# Mutating a nanobody against an endonuclease/exonuclease/phosphatase family protein

Our target is an endonuclease/exonuclease/phosphatase family protein from the Bacteroidota/Chlorobiota group.

Target sequence: MGFTEPSTHLKVMSFNIRYDNPGDGEHAWDHRKDRVINLIHFYQPDIFGLQEAVHHQVTYVEDHFPDYKRVGVGRDDGKQKGEYSPLFFNASAFEMIDSGTFWLSTTPDKPSKDWDAALPRIATWALLRRTNTNDTLLACNTHFDHRGEKARVESAKLLKSKLPQLAQKHPLILTGDFNSTPTSDPYKTLAGGNTLKDAYKQSEITAVGPYRSFGGFEVVADGQGERIDYIFVSDKIKVHRYATITEEQDGSYPSDHFPVFAEISW

Starting nanobody, numbered sequentially along the chain: DVQLQASGGGSVQAGGSLRLSCVASQNISSFSVLGWYRQVPGSQRERVALIFRESLDFAGSVEGRFTISRDNAKNSIYLQMNNLKPEDSAVYYCRALQNNFYWGQGTQVTVSS

Backbone model:
């Protein structure tokens, strides 16, 4: 026995893949890009959001996932310049109804930065119709500023305002690198109220993997690293399981962040 | 490319009705998404009503008051807006998805109290 209803469960991943910086030496993209690809292939997420991907990293991932579609633009110009926060979704499981990008600023319709942000930051979203259930889901992926605490708080407020308007009556997931720990004001703003819930805390069974989501390319980091990567879900979504994925090969990690992964339904 | 021509906007008193039309330059029978968005100056475009294949989706603020339909023979999409409220005043845009998303030019709807 064992009835599985696979068409109702979704696999979601958030993965900061570290931008291509030649100064990373042995950790530069060319040395680790296939580990990134292989990890995502193995877990087969129905939807995944990436952070820190520059254009050639985005196209590399696209080329290795021909059954997926991608939305997202570069944060610097709304085209190809700068880091993306792209969303990828399995085209056999979803059809796109709508999509867009907004900047985490007071002028969200155009490339911009505000408050104490060091860099322009974006949220990428897609309204997706599931082909087998005809349910609709809003997915959003983002990457909060790494320096500006006020910018992160204001970004959290902006998301809490815009995402319900985009989702309307439909379920909502939010993936990202929030550069914010669970005790911080940006996290409290996101997780406060009833709109968004931390998938780690909502998991029906004990989460697997370390608490931290940032490892800095380290093999072992006792008491080091923070949980700053999250999957948030709206109230109606059940989280069946959650993992922080620490896959490595001979001490070589695919990124300085670990992917976070959840299986959900509603 | 697909061209969309929206029409039927105008001024009406609260409680009134308007019917918007959008004519596509190509056969719409194969389009996966057809629908209407609206925008008030200074705000983002709001999704109002969509036809996704055989399914309909409405914003909560218009549900029960607006209906959406298509006429494949005329390559047209319609939005019937009943019991209009001042809050419905906006520029209305039709939108379509085939391989890419396409927007029509807007048509102004003004509802006076």
């Amino acid at each position: 026995m064992g009835f599985t209803e696979p068409s109702t469960h979704l696999k979601v991943m958030s993965f900061n893949i570290r931008y291509d910086n030649p100064g990373d030496g042995e950790h530069a993209w060319d040395h680790r890009k296939d580990r990134v690809i292989n990890l995502i292939h193995f877990y087969q997420p129905d939807i995944f959001g990436l952070q820190e991907a520059v254009h050639h990293q985005v196209t590399y991932v696209e080329d290795h996932f021909p059954d997926y579609k991608r939305v997202g633009v570069g944060r610097d110009d709304g085209k190809q310049k700068g880091e993306y926060s792209p969303l990828f979704f399995n085209a056999s499981a979803f059809e796109m109804i709508d999509s867009g990008t907004f900047w985490l600023s007071t002028t969200p319709d155009k490339p911009s930065k505000d408050w104490d942000a060091a860099l322009p930051r974006i949220a990428t979203w897609a309204l997706l119709r599931r082909t087998n259930t005809n349910d609709t889901l809003l997915a959003c992926n983002t990457h909060f500023d790494h320096r500006g605490e006020k910018a992160r708080v204001e970004s959290a407020k902006l998301l809490k305002s815009k995402l319900p308007q985009l989702a309307q009556k439909h379920p909502l997931i939010l993936t990202g690198d929030f550069n914010s720990t669970p005790t911080s004001d940006p996290y409290k703003t996101l997780a406060g109220g009833n709109t968004l819930k931390d998938a780690y805390k909502q998991s029906e069974i004990t989460a697997v993997g370390p608490y931290r989501s940032f490892g800095g390319f380290e093999v072992v980091a006792d008491g080091q690293g923070e949980r700053i990567d999250y999957i948030f879900v709206s109230d109606k979504i059940k989280v069946h399981r959650y993992a922080t994925i620490t896959e490595e090969q001979d001490g070589s990690y695919p990124s300085d962040h670990f992917p976070v992964f959840a299986e959900i339904s509603w | 490319d697909v061209q969309l021509q929206a029409s039927g906007g105008g001024s009406v008193q609260a409680g009134g009705s308007l019917r918007l039309s959008c004519v596509a330059s190509q056969n719409i029978s194969s389009f996966s998404v057809l629908g209407w968005y609206r925008q008030v100056p200074g705000s983002q475009r709001e999704r109002v009503a969509l036809i996704f294949r055989e399914s309909l989706d409405f914003a909560g603020s218009v549900e029960g008051r607006f209906t959406i339909s298509r006429d494949n023979a005329k390559n047209s999409i319609y939005l019937q807006m009943n019991n209009l409220k001042p809050e419905d005043s906006a520029v209305y845009y039709c939108r379509a998805l085939q391989n890419n998303f396409y927007w029509g030019q807007g048509t102004q709807v003004t509802v006076s109290s």

The structures here are all models, so every effect on binding is a prediction rather than a measurement.

## Step 1: Ser32 to His and Phe58 to Ser

We begin with Ser32 to His in the nanobody's CDR1 and Phe58 to Ser in its CDR2. Ser32 has no lasting contact with the target, and Phe58 only grazes the target's Lys169.

Predicted binding is reduced, so the starting design remains the current lead. The variant cannot be placed reliably on the target, and such sparse original contacts do not explain why.

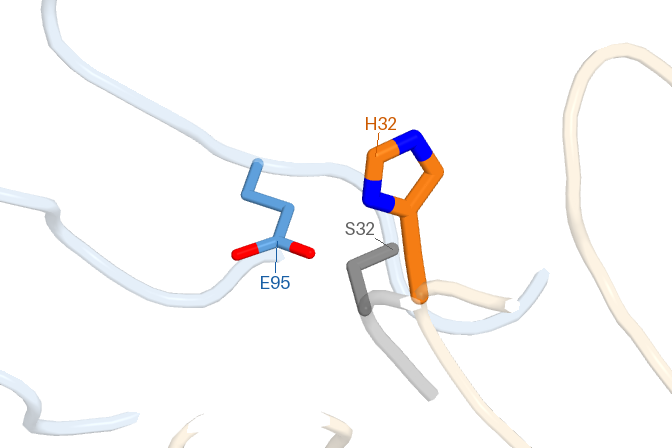
Ser32 to His near the target's Glu95, with the old side chain gray, the new one orange and the target blue. Each close-up shows one of several predicted models, with close polar atoms joined by dashes; the description keeps to bonds found in a majority of the models.

## Step 2: Arg53 to Asn and Phe101 to Leu

Now we change Arg53 to Asn in CDR2 and Phe101 to Leu in CDR3. Arg53 forms a salt bridge with the target's Glu95, while Phe101 lies against Met96, Ile97 and Asp98 on the same target strand.

This pair is inferior by the score, and we set it aside. Its placement is uncertain. Asparagine gives up the charge and leucine the broad, flat ring, and either loss could be responsible.

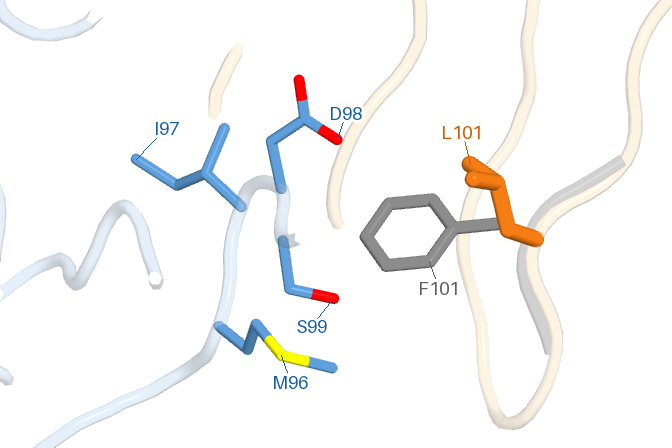
Phe101 to Leu, overlaid on the earlier pose, with the target's Met96, Ile97, Asp98 and Ser99.

## Step 3: Arg95 to Phe and Leu97 to Arg

Both mutations, Arg95 to Phe and Leu97 to Arg, are in CDR3. The nanobody's Arg95 makes a salt bridge to the target's Asp98, and its Leu97 brushes the target's Met96.

Predicted affinity falls, and the lead stands. No dependable arrangement emerges. Phenylalanine cannot pair with a carboxylate, and an arginine two positions along may be badly placed to take over.

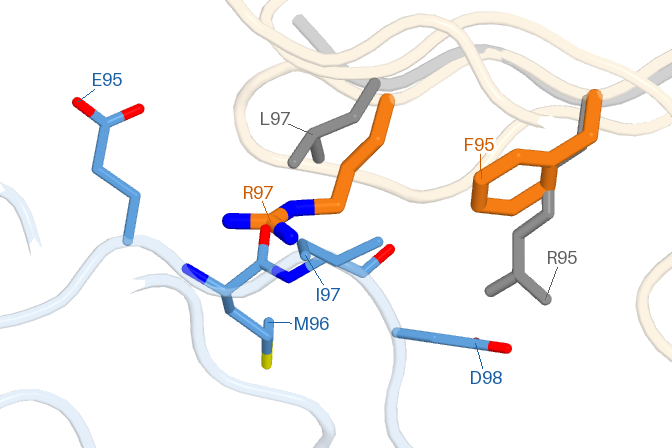
Arg95 to Phe and Leu97 to Arg, overlaid on the earlier pose, beside the target's Glu95 through Asp98.

## Step 4: Phe52 to Val and Phe101 to Trp

Next come two aromatic positions, with Phe52 to Val and Phe101 to Trp. Phe52, in CDR2, rests against the target's Glu95, Ile97 and Arg129. Phe101 covers the target's Met96 through Asp98.

The combination is predicted to impair binding and is dropped. We have no trustworthy complex to inspect. Valine may leave a gap, or tryptophan may crowd the strand, but we cannot separate the two.

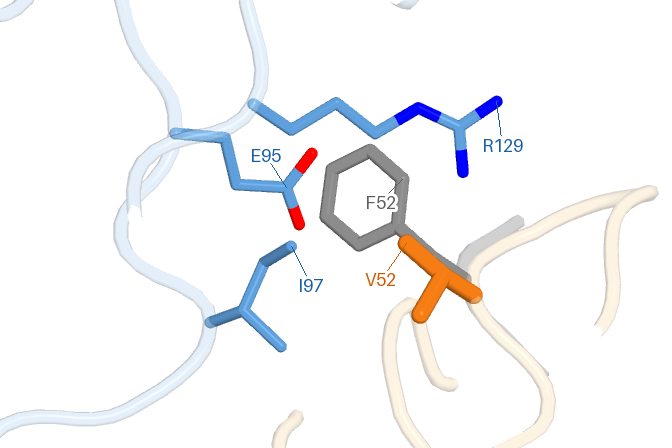
Phe52 to Val with the target's Glu95, Ile97 and Arg129.

## Step 5: Arg95 to Ser and Leu97 to Ser

Here we take Arg95 to Ser and Leu97 to Ser. Recall that the arginine pairs with the target's Asp98, and the leucine just reaches its Met96.

By the score, the double serine is inferior to the lead, which we keep. The binding geometry is unresolved. Serine is short and neutral, so the lost salt bridge is a plausible cause, though the second mutation may contribute.

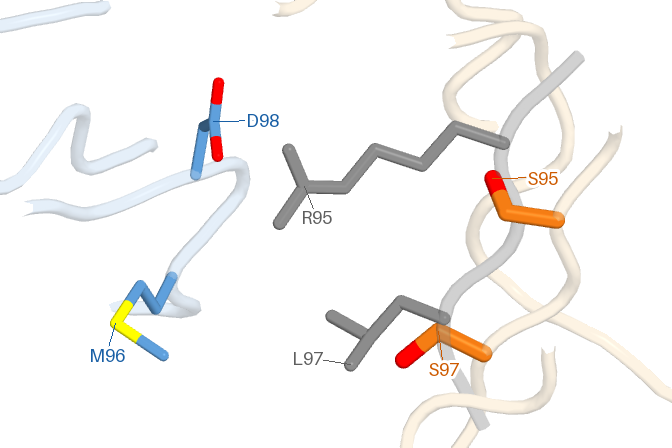
Arg95 to Ser and Leu97 to Ser near the target's Met96 and Asp98.

## Step 6: Ser32 to Glu and Val33 to Ile

Over in CDR1, we change Ser32 to Glu and Val33 to Ile. The serine has no regular partner, while the valine sits against the target's Ile97.

Predicted binding is reduced, and neither mutation is kept. The model leaves the nanobody's position in doubt. Perhaps glutamate is unwelcome near the target's acidic Glu95, or perhaps isoleucine needs more room than valine leaves.

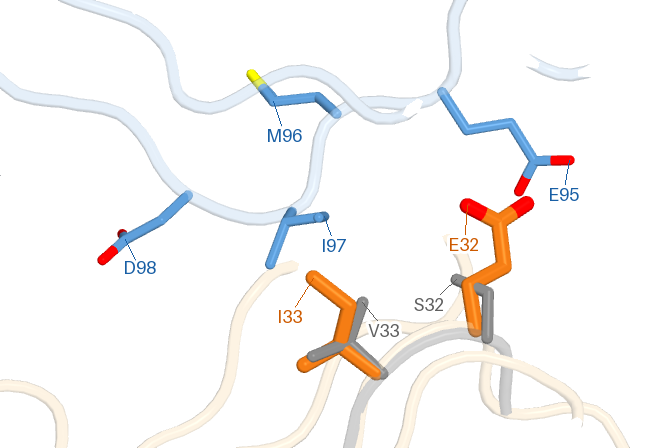
Ser32 to Glu and Val33 to Ile, overlaid on the earlier pose, alongside the target's Glu95 through Asp98.

## Step 7: Phe58 to Tyr and Arg95 to Tyr

This step introduces two tyrosines, Phe58 to Tyr and Arg95 to Tyr. Phe58 skims the target's Lys169, and Arg95 supplies the charge opposite its Asp98.

The variant is predicted to impair binding, so we stay with the starting design. It finds no convincing placement. Adding a hydroxyl at position 58 is a modest change, which makes the missing charge at 95 the likelier suspect.

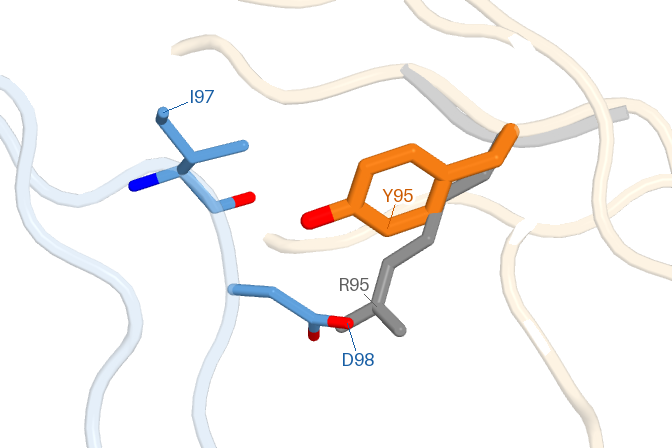
Arg95 to Tyr, overlaid on the earlier pose, with the target's Ile97 and Asp98.

## Step 8: Val33 to Phe and Arg95 to Asn

Consider Val33 to Phe together with Arg95 to Asn. These nanobody residues meet neighbors on the target: valine touches Ile97, and arginine pairs with Asp98.

Predicted affinity falls, and the lead is unchanged. Again the docking is unreliable. A ring may be too bulky at position 33, and asparagine has neither the reach nor the charge of arginine.

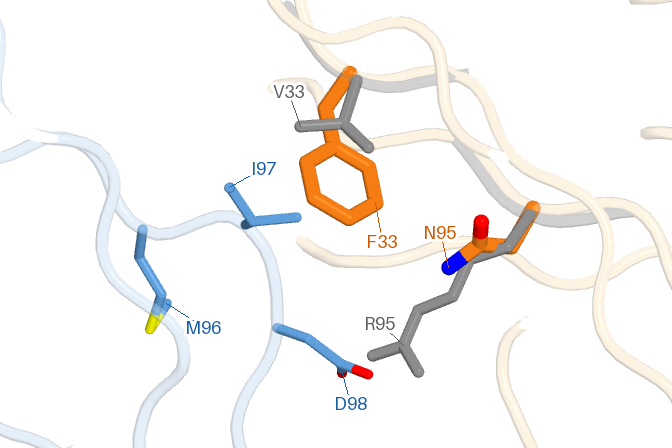
Val33 to Phe and Arg95 to Asn, overlaid on the earlier pose, facing the target's Met96, Ile97 and Asp98.

## Step 9: Arg53 to Lys

Now we make a single mutation, Arg53 to Lys, at the CDR2 residue that forms the salt bridge with the target's Glu95.

Lysine is superior by the score, and this variant becomes the current lead. The salt bridge survives, and the side chain also nestles against Glu95. The slimmer lysine probably fits more closely while supplying the same charge.

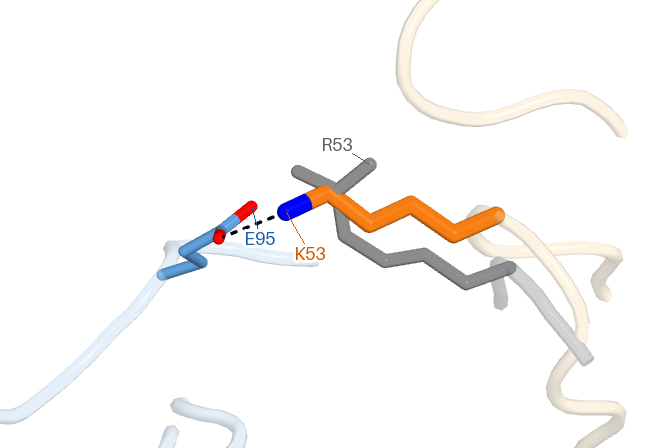
Arg53 to Lys beside the target's Glu95.

## Step 10: Lys53 to His and Phe101 to Arg

From that design, we take Lys53 to His and Phe101 to Arg. Lys53 leans on and pairs with the target's Glu95, and Phe101 contacts its Met96 and Asp98.

Predicted affinity falls sharply, so we keep lysine and phenylalanine. The variant has no credible position on the target. Histidine is shorter and mostly neutral, while arginine puts a flexible, charged chain where a ring used to lie. Both could hurt.

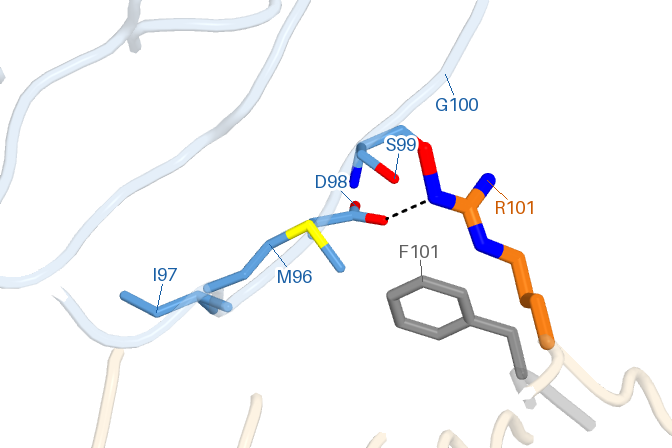
Phe101 to Arg with the target's Met96 through Gly100.

## Step 11: Val33 to Thr and Asp57 to Glu

Our next pair is Val33 to Thr in CDR1 and Asp57 to Glu in CDR2. Val33 rests on the target's Ile97, and Asp57 hydrogen bonds to His170 in a target loop.

Predicted binding is improved, and both mutations enter the lead. Thr33 still touches the target's Ile97 and adds a hydrogen bond to its backbone. Glu57 keeps the bond to His170 and gains a salt bridge with the target's Arg129. Threonine offers a hydroxyl at roughly valine's size, and glutamate offers extra reach, so either may be helping.

Elsewhere, the nanobody's Arg95 gains a hydrogen bond to the backbone of the target's Ser99. Its Gln44 settles against the target's Lys162 but loses a hydrogen bond to Gln165, and its Glu63 loses a salt bridge to the target's Lys169.

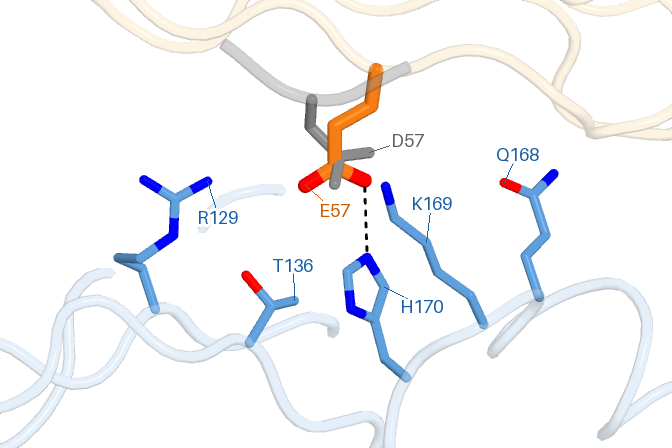
Asp57 to Glu among the target's Arg129, Thr136, Gln168, Lys169 and His170.

## Step 12: Leu56 to Pro and Asn100 to Asp

We turn to Leu56 to Pro in CDR2 and Asn100 to Asp in CDR3. Neither original residue has a persistent contact with the target.

Predicted affinity rises, and we carry both forward. The new residues make no lasting contact either, and the nanobody's Ser55 actually loses its hydrogen bond to the target's Arg129. The contacts do not explain this gain. Proline might stiffen its loop, but that is conjecture.

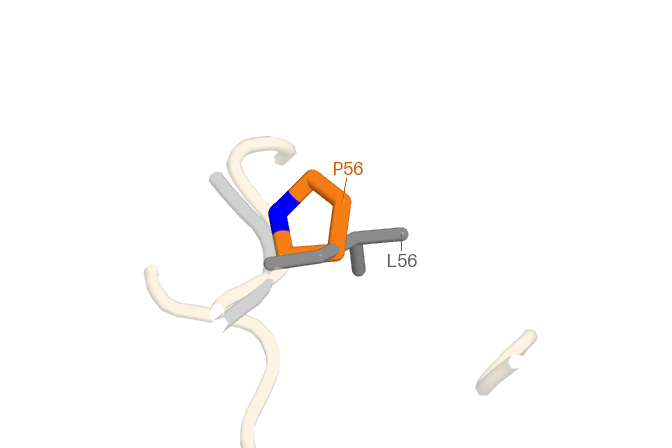
Leu56 to Pro, with no target residue near enough to be drawn.

## Step 13: Ser55 to Asp and Leu97 to Gly

Here the mutations are Ser55 to Asp in CDR2 and Leu97 to Gly in CDR3. Ser55 now lacks a steady partner, and the nanobody's Leu97 lightly touches the target's Met96 and Ile97.

Together they are predicted to improve binding, giving us a new lead. Asp55 forms a salt bridge with the target's Arg129, while Gly97 has no sustained contact. The nanobody's Arg47 now lies against the target's Gln168 and its Phe52 against Met96, though its Phe101 comes away from Ser99. The new charge pair is an appealing explanation, but removing the leucine could also help.

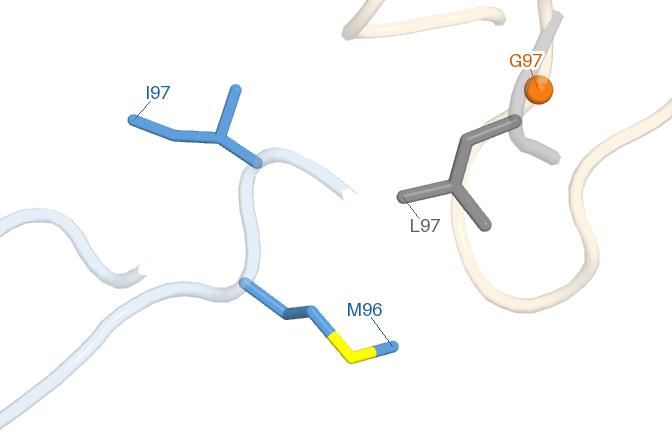
Leu97 to Gly near the target's Met96 and Ile97.

## Step 14: Arg95 to Gln

This time we change Arg95 to Gln on its own. The arginine holds the target's Asp98 through a salt bridge and the backbone of Ser99 through a hydrogen bond.

Predicted binding is greatly reduced, and the arginine stays. Gln95 manages a hydrogen bond to Asp98, but the nanobody shifts. Its Gln44, Arg45 and Gln98 pick up contacts with the target's Leu158, Asp109 and Met96, respectively. Meanwhile its Gln44, Arg47 and Glu57 lose interactions with the target's Lys162, Gln168 and Lys169.

Because this mutation stands alone, we can assign the loss to position 95. Arginine's charge and reach likely anchor the whole arrangement, which fits the earlier results with phenylalanine, serine, tyrosine and asparagine there.

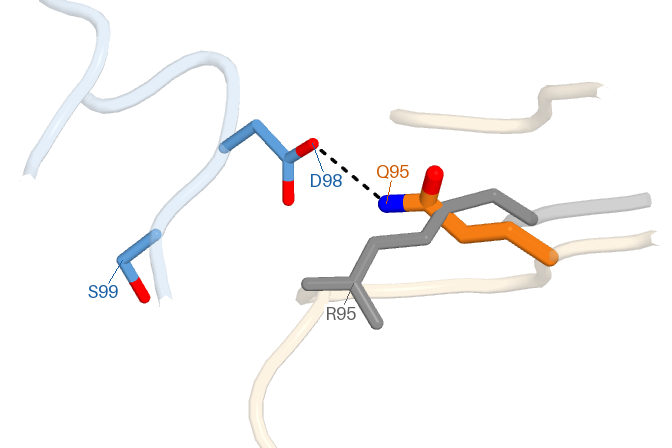
Arg95 to Gln with the target's Asp98 and Ser99.

## What this target wants from a binder

The best design is the lead from step 13. It carries Val33 to Thr, Arg53 to Lys, Ser55 to Asp, Leu56 to Pro, Asp57 to Glu, Leu97 to Gly and Asn100 to Asp. It is far superior to the starting nanobody by the score, and its interface is modeled with confidence.

Final sequence: DVQLQASGGGSVQAGGSLRLSCVASQNISSFSTLGWYRQVPGSQRERVALIFKEDPEFAGSVEGRFTISRDNAKNSIYLQMNNLKPEDSAVYYCRAGQNDFYWGQGTQVTVSS

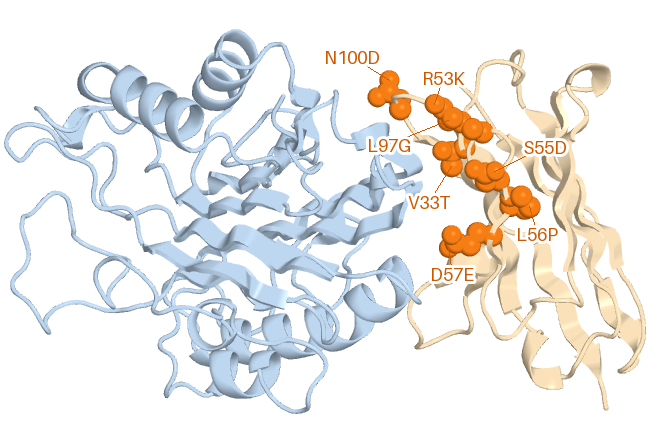
The whole final complex, with the target pale blue, the nanobody pale orange and the side chains that differ from the start as orange spheres.

The predictions favor a binder that reads the target strand from Glu95 to Ser99, with a positive charge for each of its acids. On the nanobody, that means Lys53 opposite Glu95 and Arg95 opposite Asp98, the two choices tested individually. Between those acids, the target's Met96 and Ile97 are covered by the nanobody's Phe52 and Phe101, with Leu50 also meeting Ile97. A small, polar Thr33 reaches that strand's backbone.

Beside the strand, the models favor acidic nanobody residues. Asp55 pairs with the target's Arg129, and Glu57 ends up against its Lys169 and His170, keeping the histidine hydrogen bond but no longer bridging to Arg129. The framework contributes untested polar contacts: Tyr37 to the target's Asp98, Gln44 to the helix around Lys162, and Arg47 to Leu166 and Gln168.

Above all, the predictions argue against neutral replacements for the nanobody's Arg95. More tentatively, since these mutations came in pairs, they argue for avoiding loss of the charge at 53, extra bulk at 33, and replacement of the phenylalanines at 52 and 101.